The target is the peptidase C39 domain-containing protein from Xenorhabdus.

Target sequence: MSDNLLAGLVLIAGYHGVNLDSQMIKQRFCDENGNVGVTQCLLAAKKNALYARVVKKKIERLKYIQLPALILNKDKSFFILLRAEEDKFLIYDIENKNTKVIDKEKFCNIYTEELLMVSSPKSQGASML

Starting minibinder sequence: DDDDDDDDEEDERERRERYLRKTERLFQFLIFVFLLLNGGSISKEEAKEEAREILKAYEEAVRERER

Folding the sequences together gives this model.
Amino acid sequence: MSDNLLAGLVLIAGYHGVNLDSQMIKQRFCDENGNVGVTQCLLAAKKNALYARVVKKKIERLKYIQLPALILNKDKSFFILLRAEEDKFLIYDIENKNTKVIDKEKFCNIYTEELLMVSSPKSQGASML
Amino acid sequence: DDDDDDDDEEDERERRERYLRKTERLFQFLIFVFLLLNGGSISKEEAKEEAREILKAYEEAVRERER
């Protein structure tokens, strides 16, 4: 199992100002095989004051959601979705440490229609805007 | 009839502001990611350059659709 999911969670949490300790999460929230999957990431996020949930969204809806978010790929890997337009998607490939712009056809071939959305009450603003 | 769909008159300003805000946040996120994942093995200037190239490539790809 790749560590892309946990690494992606740490990146998005950091974007929201939350410092997650990936080694602590691996030790405390791993499954019986020492793996940190979606369930373990949801639990770890909850314990660190993050709102995280898996949602089903059709590709046409992705331009309306709060980004960045983790997309769940058909091959059980994960990318961070950074921008979604009508026919173009900007993703961050965590393992290869690069970004890719892919068209809608290619995105449909990898996307399961599920993603992990992460947000934080703190990121709603330092003040009551 | 001189204007039949100008209900977006203030939306043009709002659309531009949202685009700029989203672009700035994406830029800062990319810089953050590059610095974090490379653990000081790249400079801030290198991270900024890479983030700019990514944004440029994305904007070019979107513009290709408009042709």

All structures and binding outcomes described here are computed predictions, not measurements.

## Round 1

F29K+L37N is a predicted loss against the starting design. In the binder's first helix, Phe29 rests on the target's Tyr15, Pro68, Ile80 and Leu82, and Leu37 meets target Leu11. The variant cannot be placed reliably. A charged lysine probably suits the greasy patch poorly, though either swap could be responsible.

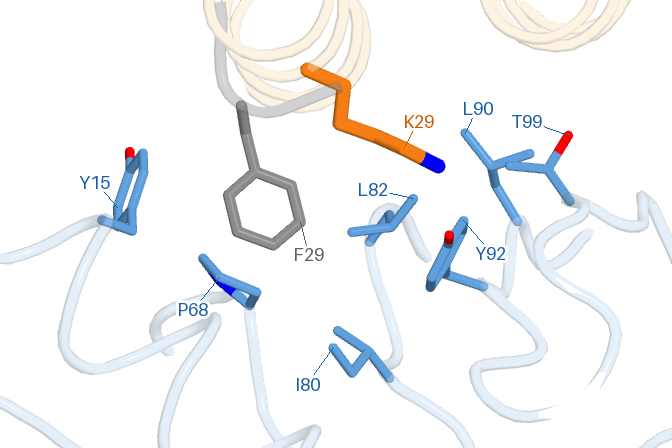
F29K laid onto the earlier pose near target Tyr15, Pro68, Ile80 and Leu82, with the old side chain gray, the new one orange and target residues blue. Only one of the repeated predictions is pictured each time, with dashes for its possible hydrogen bonds; the discussion ignores those that don't recur across predictions.

## Round 2

I54K+R65Y leaves predicted binding about level, and neither swap is kept. In the binder's second helix, Ile54 lies against target Leu90 and Thr99, whereas lysine retains only Thr99. Tyr65 settles against target Glu86 and Asp87, where arginine only grazed the latter, and binder Arg25 gains a hydrogen bond to target Tyr15. The changes may offset one another.

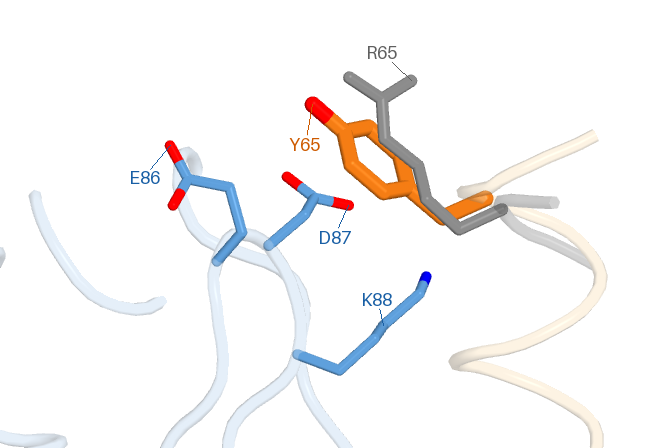
R65Y beside target Glu86, Asp87 and Lys88.

## Round 3

F29D+A61G is predicted to bind worse, and no dependable pose emerges. Aspartate puts a short, charged group where the binder's Phe29 covered nonpolar surface, which is likely costly. Binder Ala61 only brushes target Lys88 and Val101, but glycine could also loosen the second helix.

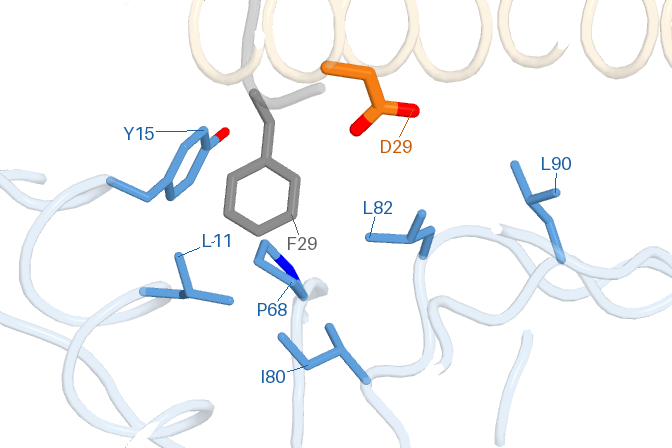
F29D laid onto the earlier pose near target Tyr15, Pro68, Ile80 and Leu82.

## Round 4

L26E+V62L brings a predicted loss. The binder's Leu26 sits against target Leu82, Arg83 and Leu90, and its Val62 against target Lys88. The variant's placement is uncertain. Despite the nearby arginine, glutamate may be hard to bury between the target's leucines, though the larger residue at 62 could contribute too.

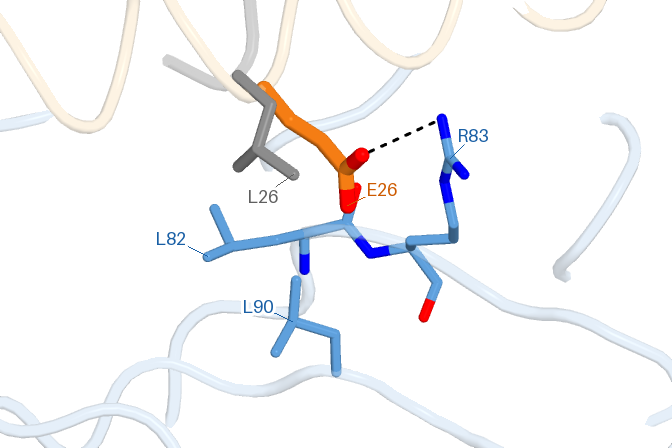
L26E by target Leu82, Arg83 and Leu90.

## Round 5

With L37A+N38D, predicted binding is essentially unchanged, so the starting design remains the current lead. Trimming binder Leu37 removes its contact with target Leu11, which binder Phe29 now picks up. Neither asparagine nor aspartate at 38 holds a steady contact. Leucine at 37 therefore appears dispensable.

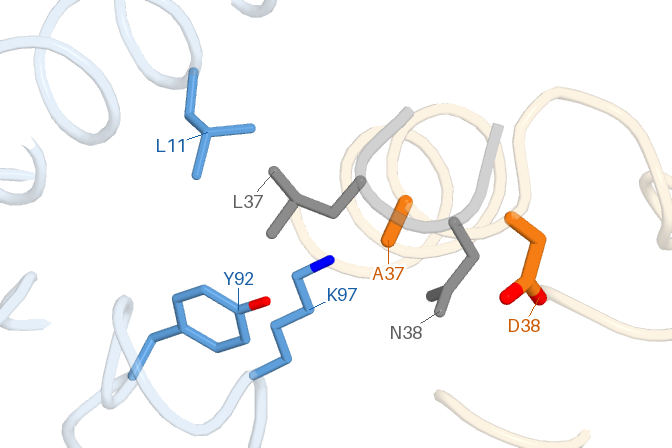
L37A+N38D near target Leu11, Tyr92 and Lys97.

## Round 6

D2F+K22M gives a predicted gain and becomes the current lead. Binder Lys22, in the first helix, only skims target Arg83, whereas methionine nestles against target Leu67. Removing a positive charge near arginine while adding nonpolar contact plausibly helps. Position 2, in the binder's acidic tail, stays clear of the target, but its share cannot be separated.

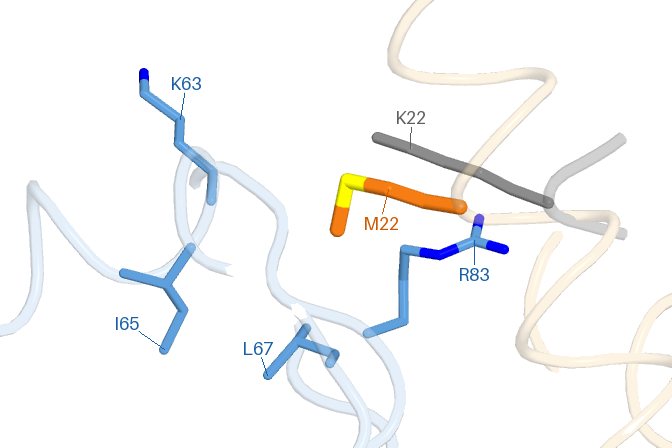
K22M among target Lys63, Ile65, Leu67 and Arg83.

## Round 7

E10F+L26W causes a large predicted loss, with no trustworthy pose. Binder Glu10 has no lasting target contact to give up, so suspicion falls on position 26. Tryptophan is hydrophobic like leucine, but its double ring may not fit against target Leu82, Arg83 and Leu90.

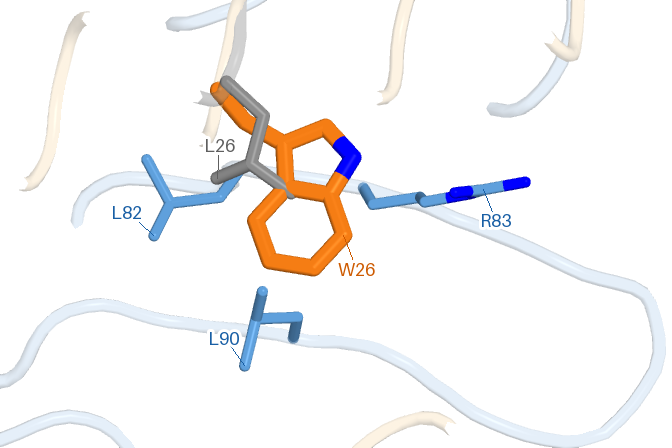
L26W by target Leu82, Arg83 and Leu90.

## Round 8

D4S+L26E is predicted to bind far worse than the current lead. Binder Asp4 makes no steady contact, and the variant again lacks a reliable placement. Glutamate at 26 has now fared badly with different partner swaps, strengthening the inference that the surface around target Leu82 disfavors a buried charge.

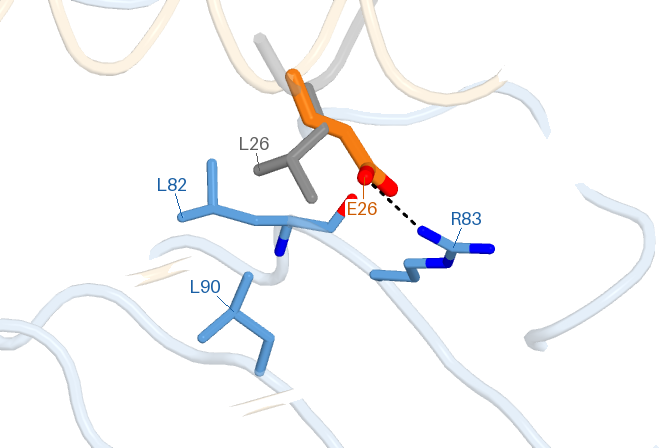
L26E with target Leu82, Arg83 and Leu90.

## Round 9

D1N+Q28R is predicted to bind better, and both swaps carry forward. Binder Gln28 hardly reaches target Tyr15, while the longer arginine lies against it. Arginine's flat, charged end pairs well with aromatic rings, which may explain the gain. The swap at 1 adds no contact, although it removes a negative charge from the tail.

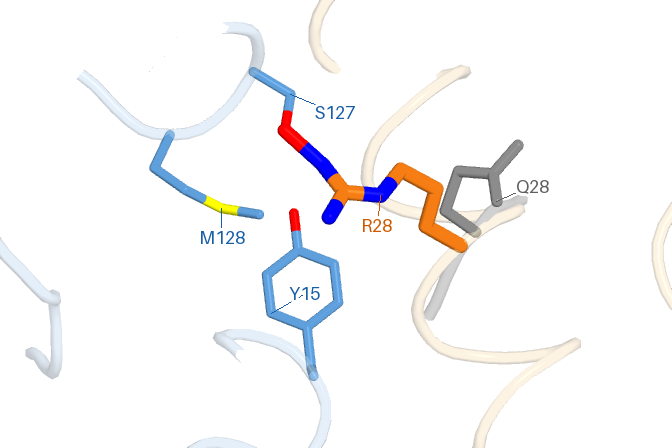
Q28R near target Tyr15, Ser127 and Met128.

## Round 10

For F29M+L55F, the predicted loss is large. In the current lead, binder Phe29 spans target Leu11, Tyr15, Pro68, Ile80, Leu82 and Tyr92, while binder Leu55 just grazes target Arg83. No clear pose survives. Methionine is nonpolar but lacks a broad, rigid face, and the added ring at 55 might also crowd the interface.

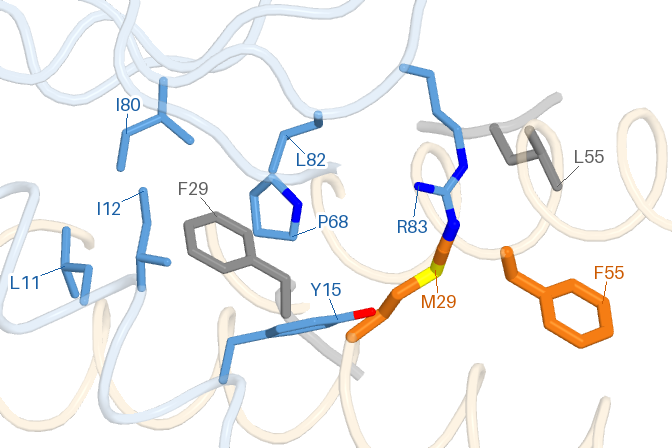
F29M+L55F with target Leu11, Tyr15, Pro68, Ile80, Leu82 and Arg83.

## Round 11

D4E+L37N yields a predicted gain and takes over as the current lead. Binder Leu37, by now resting on target Lys97, gives way to an asparagine that hydrogen-bonds to target Tyr92. Binder Leu30 loses touch with target Leu82, and position 4 remains out of contact. The new bond may be what helps, and the result suggests that F29K was the main liability in round 1.

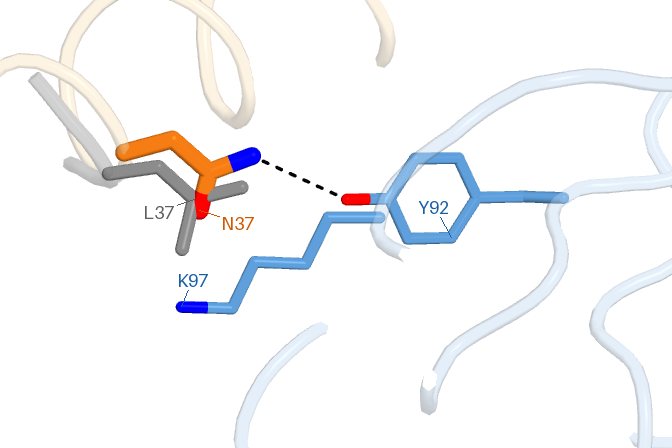
L37N beside target Tyr92 and Lys97.

## Round 12

D5F+T23S is predicted to bind worse. Serine preserves the hydrogen bond from binder Thr23 to target Arg83, and position 5 makes no steady contact either way. Elsewhere, binder Arg25 gains a backbone hydrogen bond with target Tyr15, but binder Phe29 parts from target Tyr92. The contacts at the swapped positions do not explain the loss.

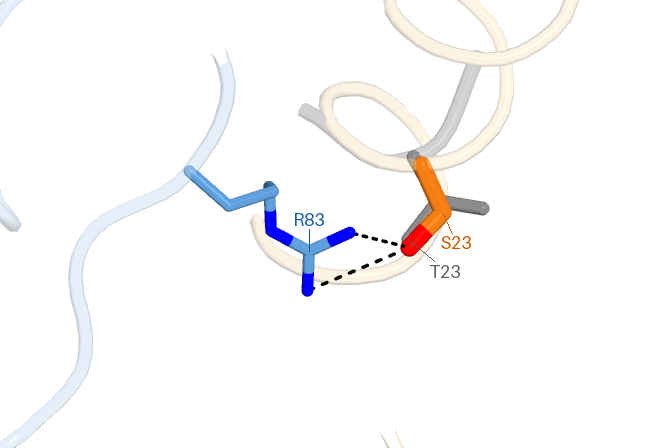
T23S next to target Arg83.

## Round 13

D3E+F32M results in a predicted loss. The binder's Phe32 covers target Leu11, Gly14 and Tyr15, while methionine merely brushes Leu11. Binder Phe29 also loses target Pro68, Ile80 and Tyr92, and new contacts from binder Ala61 and Arg65 to target Lys88 and Glu86 apparently cannot compensate. Position 3 stays away from the target. A flat ring at 32 probably suits the surface left open by glycine and steadies the neighboring packing.

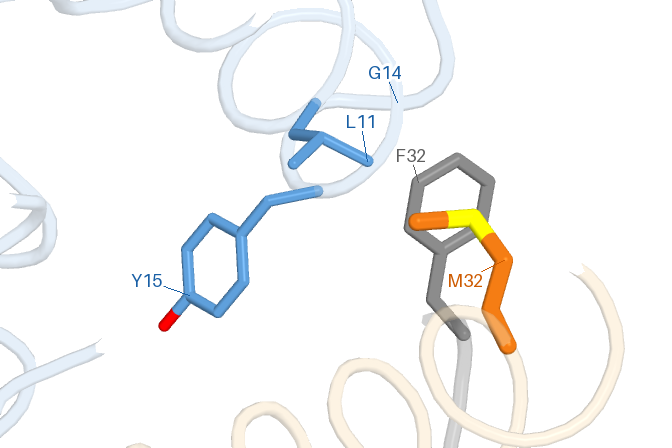
F32M by target Leu11, Gly14 and Tyr15.

## Round 14

Y19S+F32M is predicted to bind much worse. Binder Met32 again only grazes target Leu11, and the pose shifts. Binder Leu26 leaves target Leu90, and binder Phe29 leaves target Pro68 and Ile80, although binder Ala61 gains target Lys88. Tyrosine and serine at 19 both scarcely reach target Arg83, yet the steeper loss hints that the tyrosine helps seat the helix.

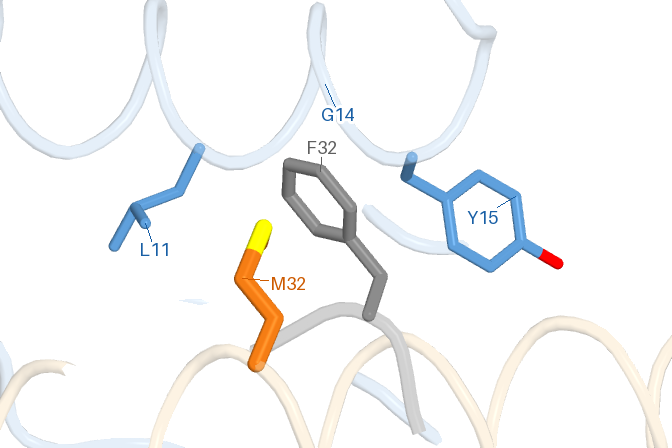
F32M with target Leu11, Gly14 and Tyr15.

## Round 15

F29Y+L55F produces a large predicted loss and no convincing pose. Tyrosine keeps the ring of binder Phe29 but adds a hydroxyl, which may find no partner near target Ile80 and Leu82. Because L55F is also present, as in round 10, the hydroxyl cannot be singled out.

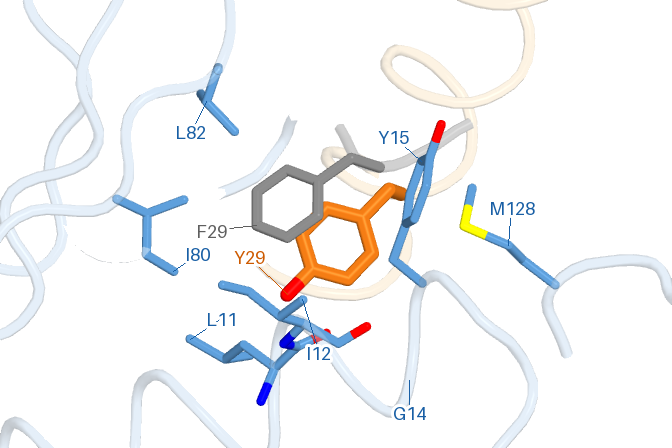
F29Y near target Leu11, Tyr15, Ile80 and Leu82.

## Round 16

D3F+F29M is predicted to bind far worse, and its position on the target is unresolved. Binder Asp3 has no stable contact, whereas Phe29 fills the patch around target Tyr15, Pro68 and Ile80. Methionine now does poorly without L55F, suggesting that this site needs phenylalanine's shape as well as its hydrophobicity.

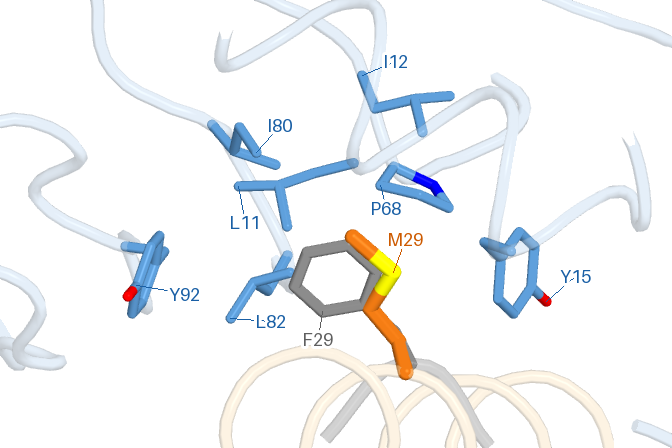
F29M among target Leu11, Tyr15, Pro68, Ile80, Leu82 and Tyr92.

## Round 17

L26A+V62A is a predicted gain and becomes the current lead. Binder Leu26 touches target Leu82 and Leu90, while alanine touches Leu82 and Arg83. At 62, alanine gives up target Glu85 but keeps Lys88. Binder Tyr19, Leu30 and Ala61 gain contacts with target Glu85, Leu82 and Lys88, respectively. Smaller side chains may let both helices settle closer, though neither swap is tested alone.

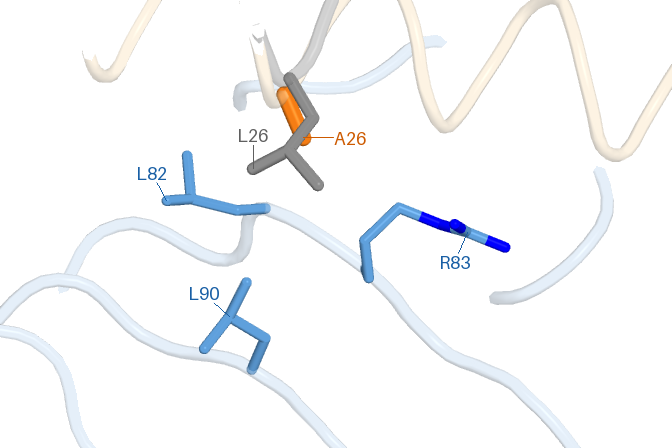
L26A by target Leu82, Arg83 and Leu90.

## Round 18

With M22Y+Y58H, the design is predicted to bind worse. Binder Tyr58 lies along target Arg83, Glu85, Lys88, Phe89, Leu90 and Val101, hydrogen-bonding to the backbone of Glu85 and Lys88. Histidine adds a bond to Arg83 but loses Phe89 and the Glu85 bond.

Binder Met22, now on target Arg83, becomes a tyrosine that meets target Lys63 and Tyr64 and bonds to the backbone of Tyr64 and Ile65. Target Arg83 also gains bonds with binder Tyr19 and Leu55, the latter through backbone, while losing binder Ala26. The extra hydrogen bonds bring no net benefit, perhaps because histidine fills the site at 58 less well.

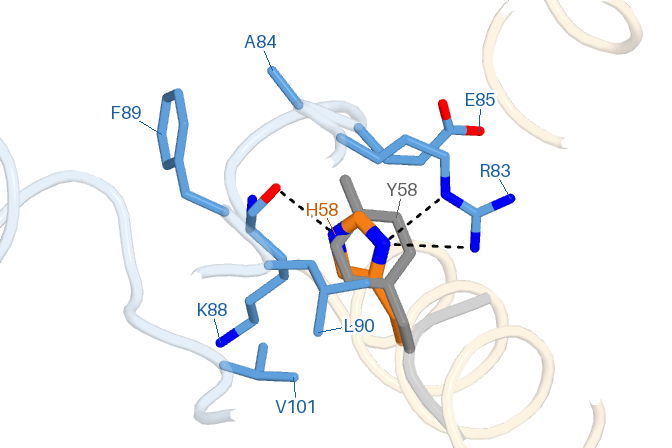
Y58H among target Arg83, Glu85, Lys88, Phe89, Leu90 and Val101.

## Round 19

Y19F+A26Q leads to a large predicted loss, with no reliable placement. Binder Tyr19, which rests on target Glu85, loses its hydroxyl, and binder Ala26 becomes a longer, polar residue against target Leu82 and Arg83. The result echoes glutamate at 26, suggesting that even uncharged polarity is unwelcome there, though Y19F may contribute.

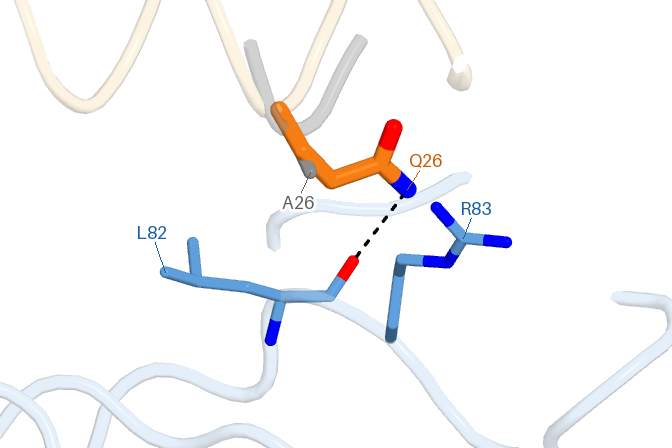
A26Q beside target Leu82 and Arg83.

## What the target favors

The best design comes from round 17 and is predicted to bind far better than the start, with a confidently modelled interface. It carries D1N+D2F+D4E+K22M+L26A+Q28R+L37N+V62A.

Final sequence: NFDEDDDDEEDERERRERYLRMTERAFRFLIFVFLLNNGGSISKEEAKEEAREILKAYEEAARERER

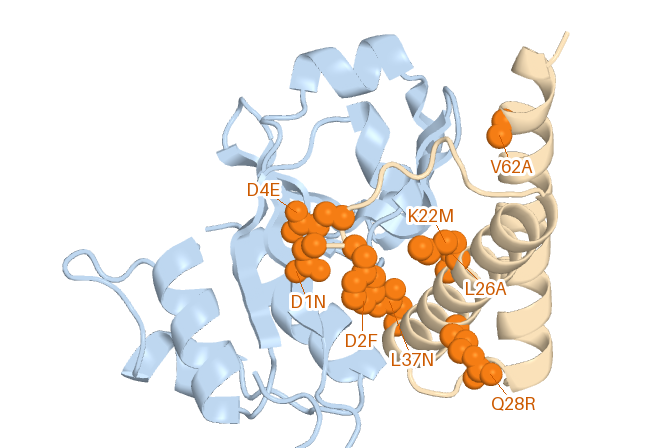
The final complex, with the target pale blue, the binder pale orange and side chains that differ from the start as orange spheres.

The predictions favor an aromatic core on the binder: Phe29 in the patch formed by target Leu11, Tyr15, Pro68, Ile80, Leu82 and Tyr92, Phe32 over target Gly14, and Tyr58 along the target's Arg83 to Leu90 stretch. Binder position 26 does best with a modest nonpolar side chain, and the best design has alanine at both 26 and 62.

Around this core, the modelled binder uses Thr23 and Asn37 to hydrogen-bond to target Arg83 and Tyr92, Arg65 to form a salt bridge with target Asp87, and Met22 and Tyr19 to lie against target Arg83 and Glu85. Binder Arg28 accompanies a predicted gain, but its contact with target Tyr15 is not evident in the final model.

The predictions argue against replacing the core rings, even with similar residues, and against charge, polarity or great bulk at binder position 26. Since every round pairs two swaps, these preferences are firmest at binder positions 26, 29 and 32, where the same pattern recurs with different partners.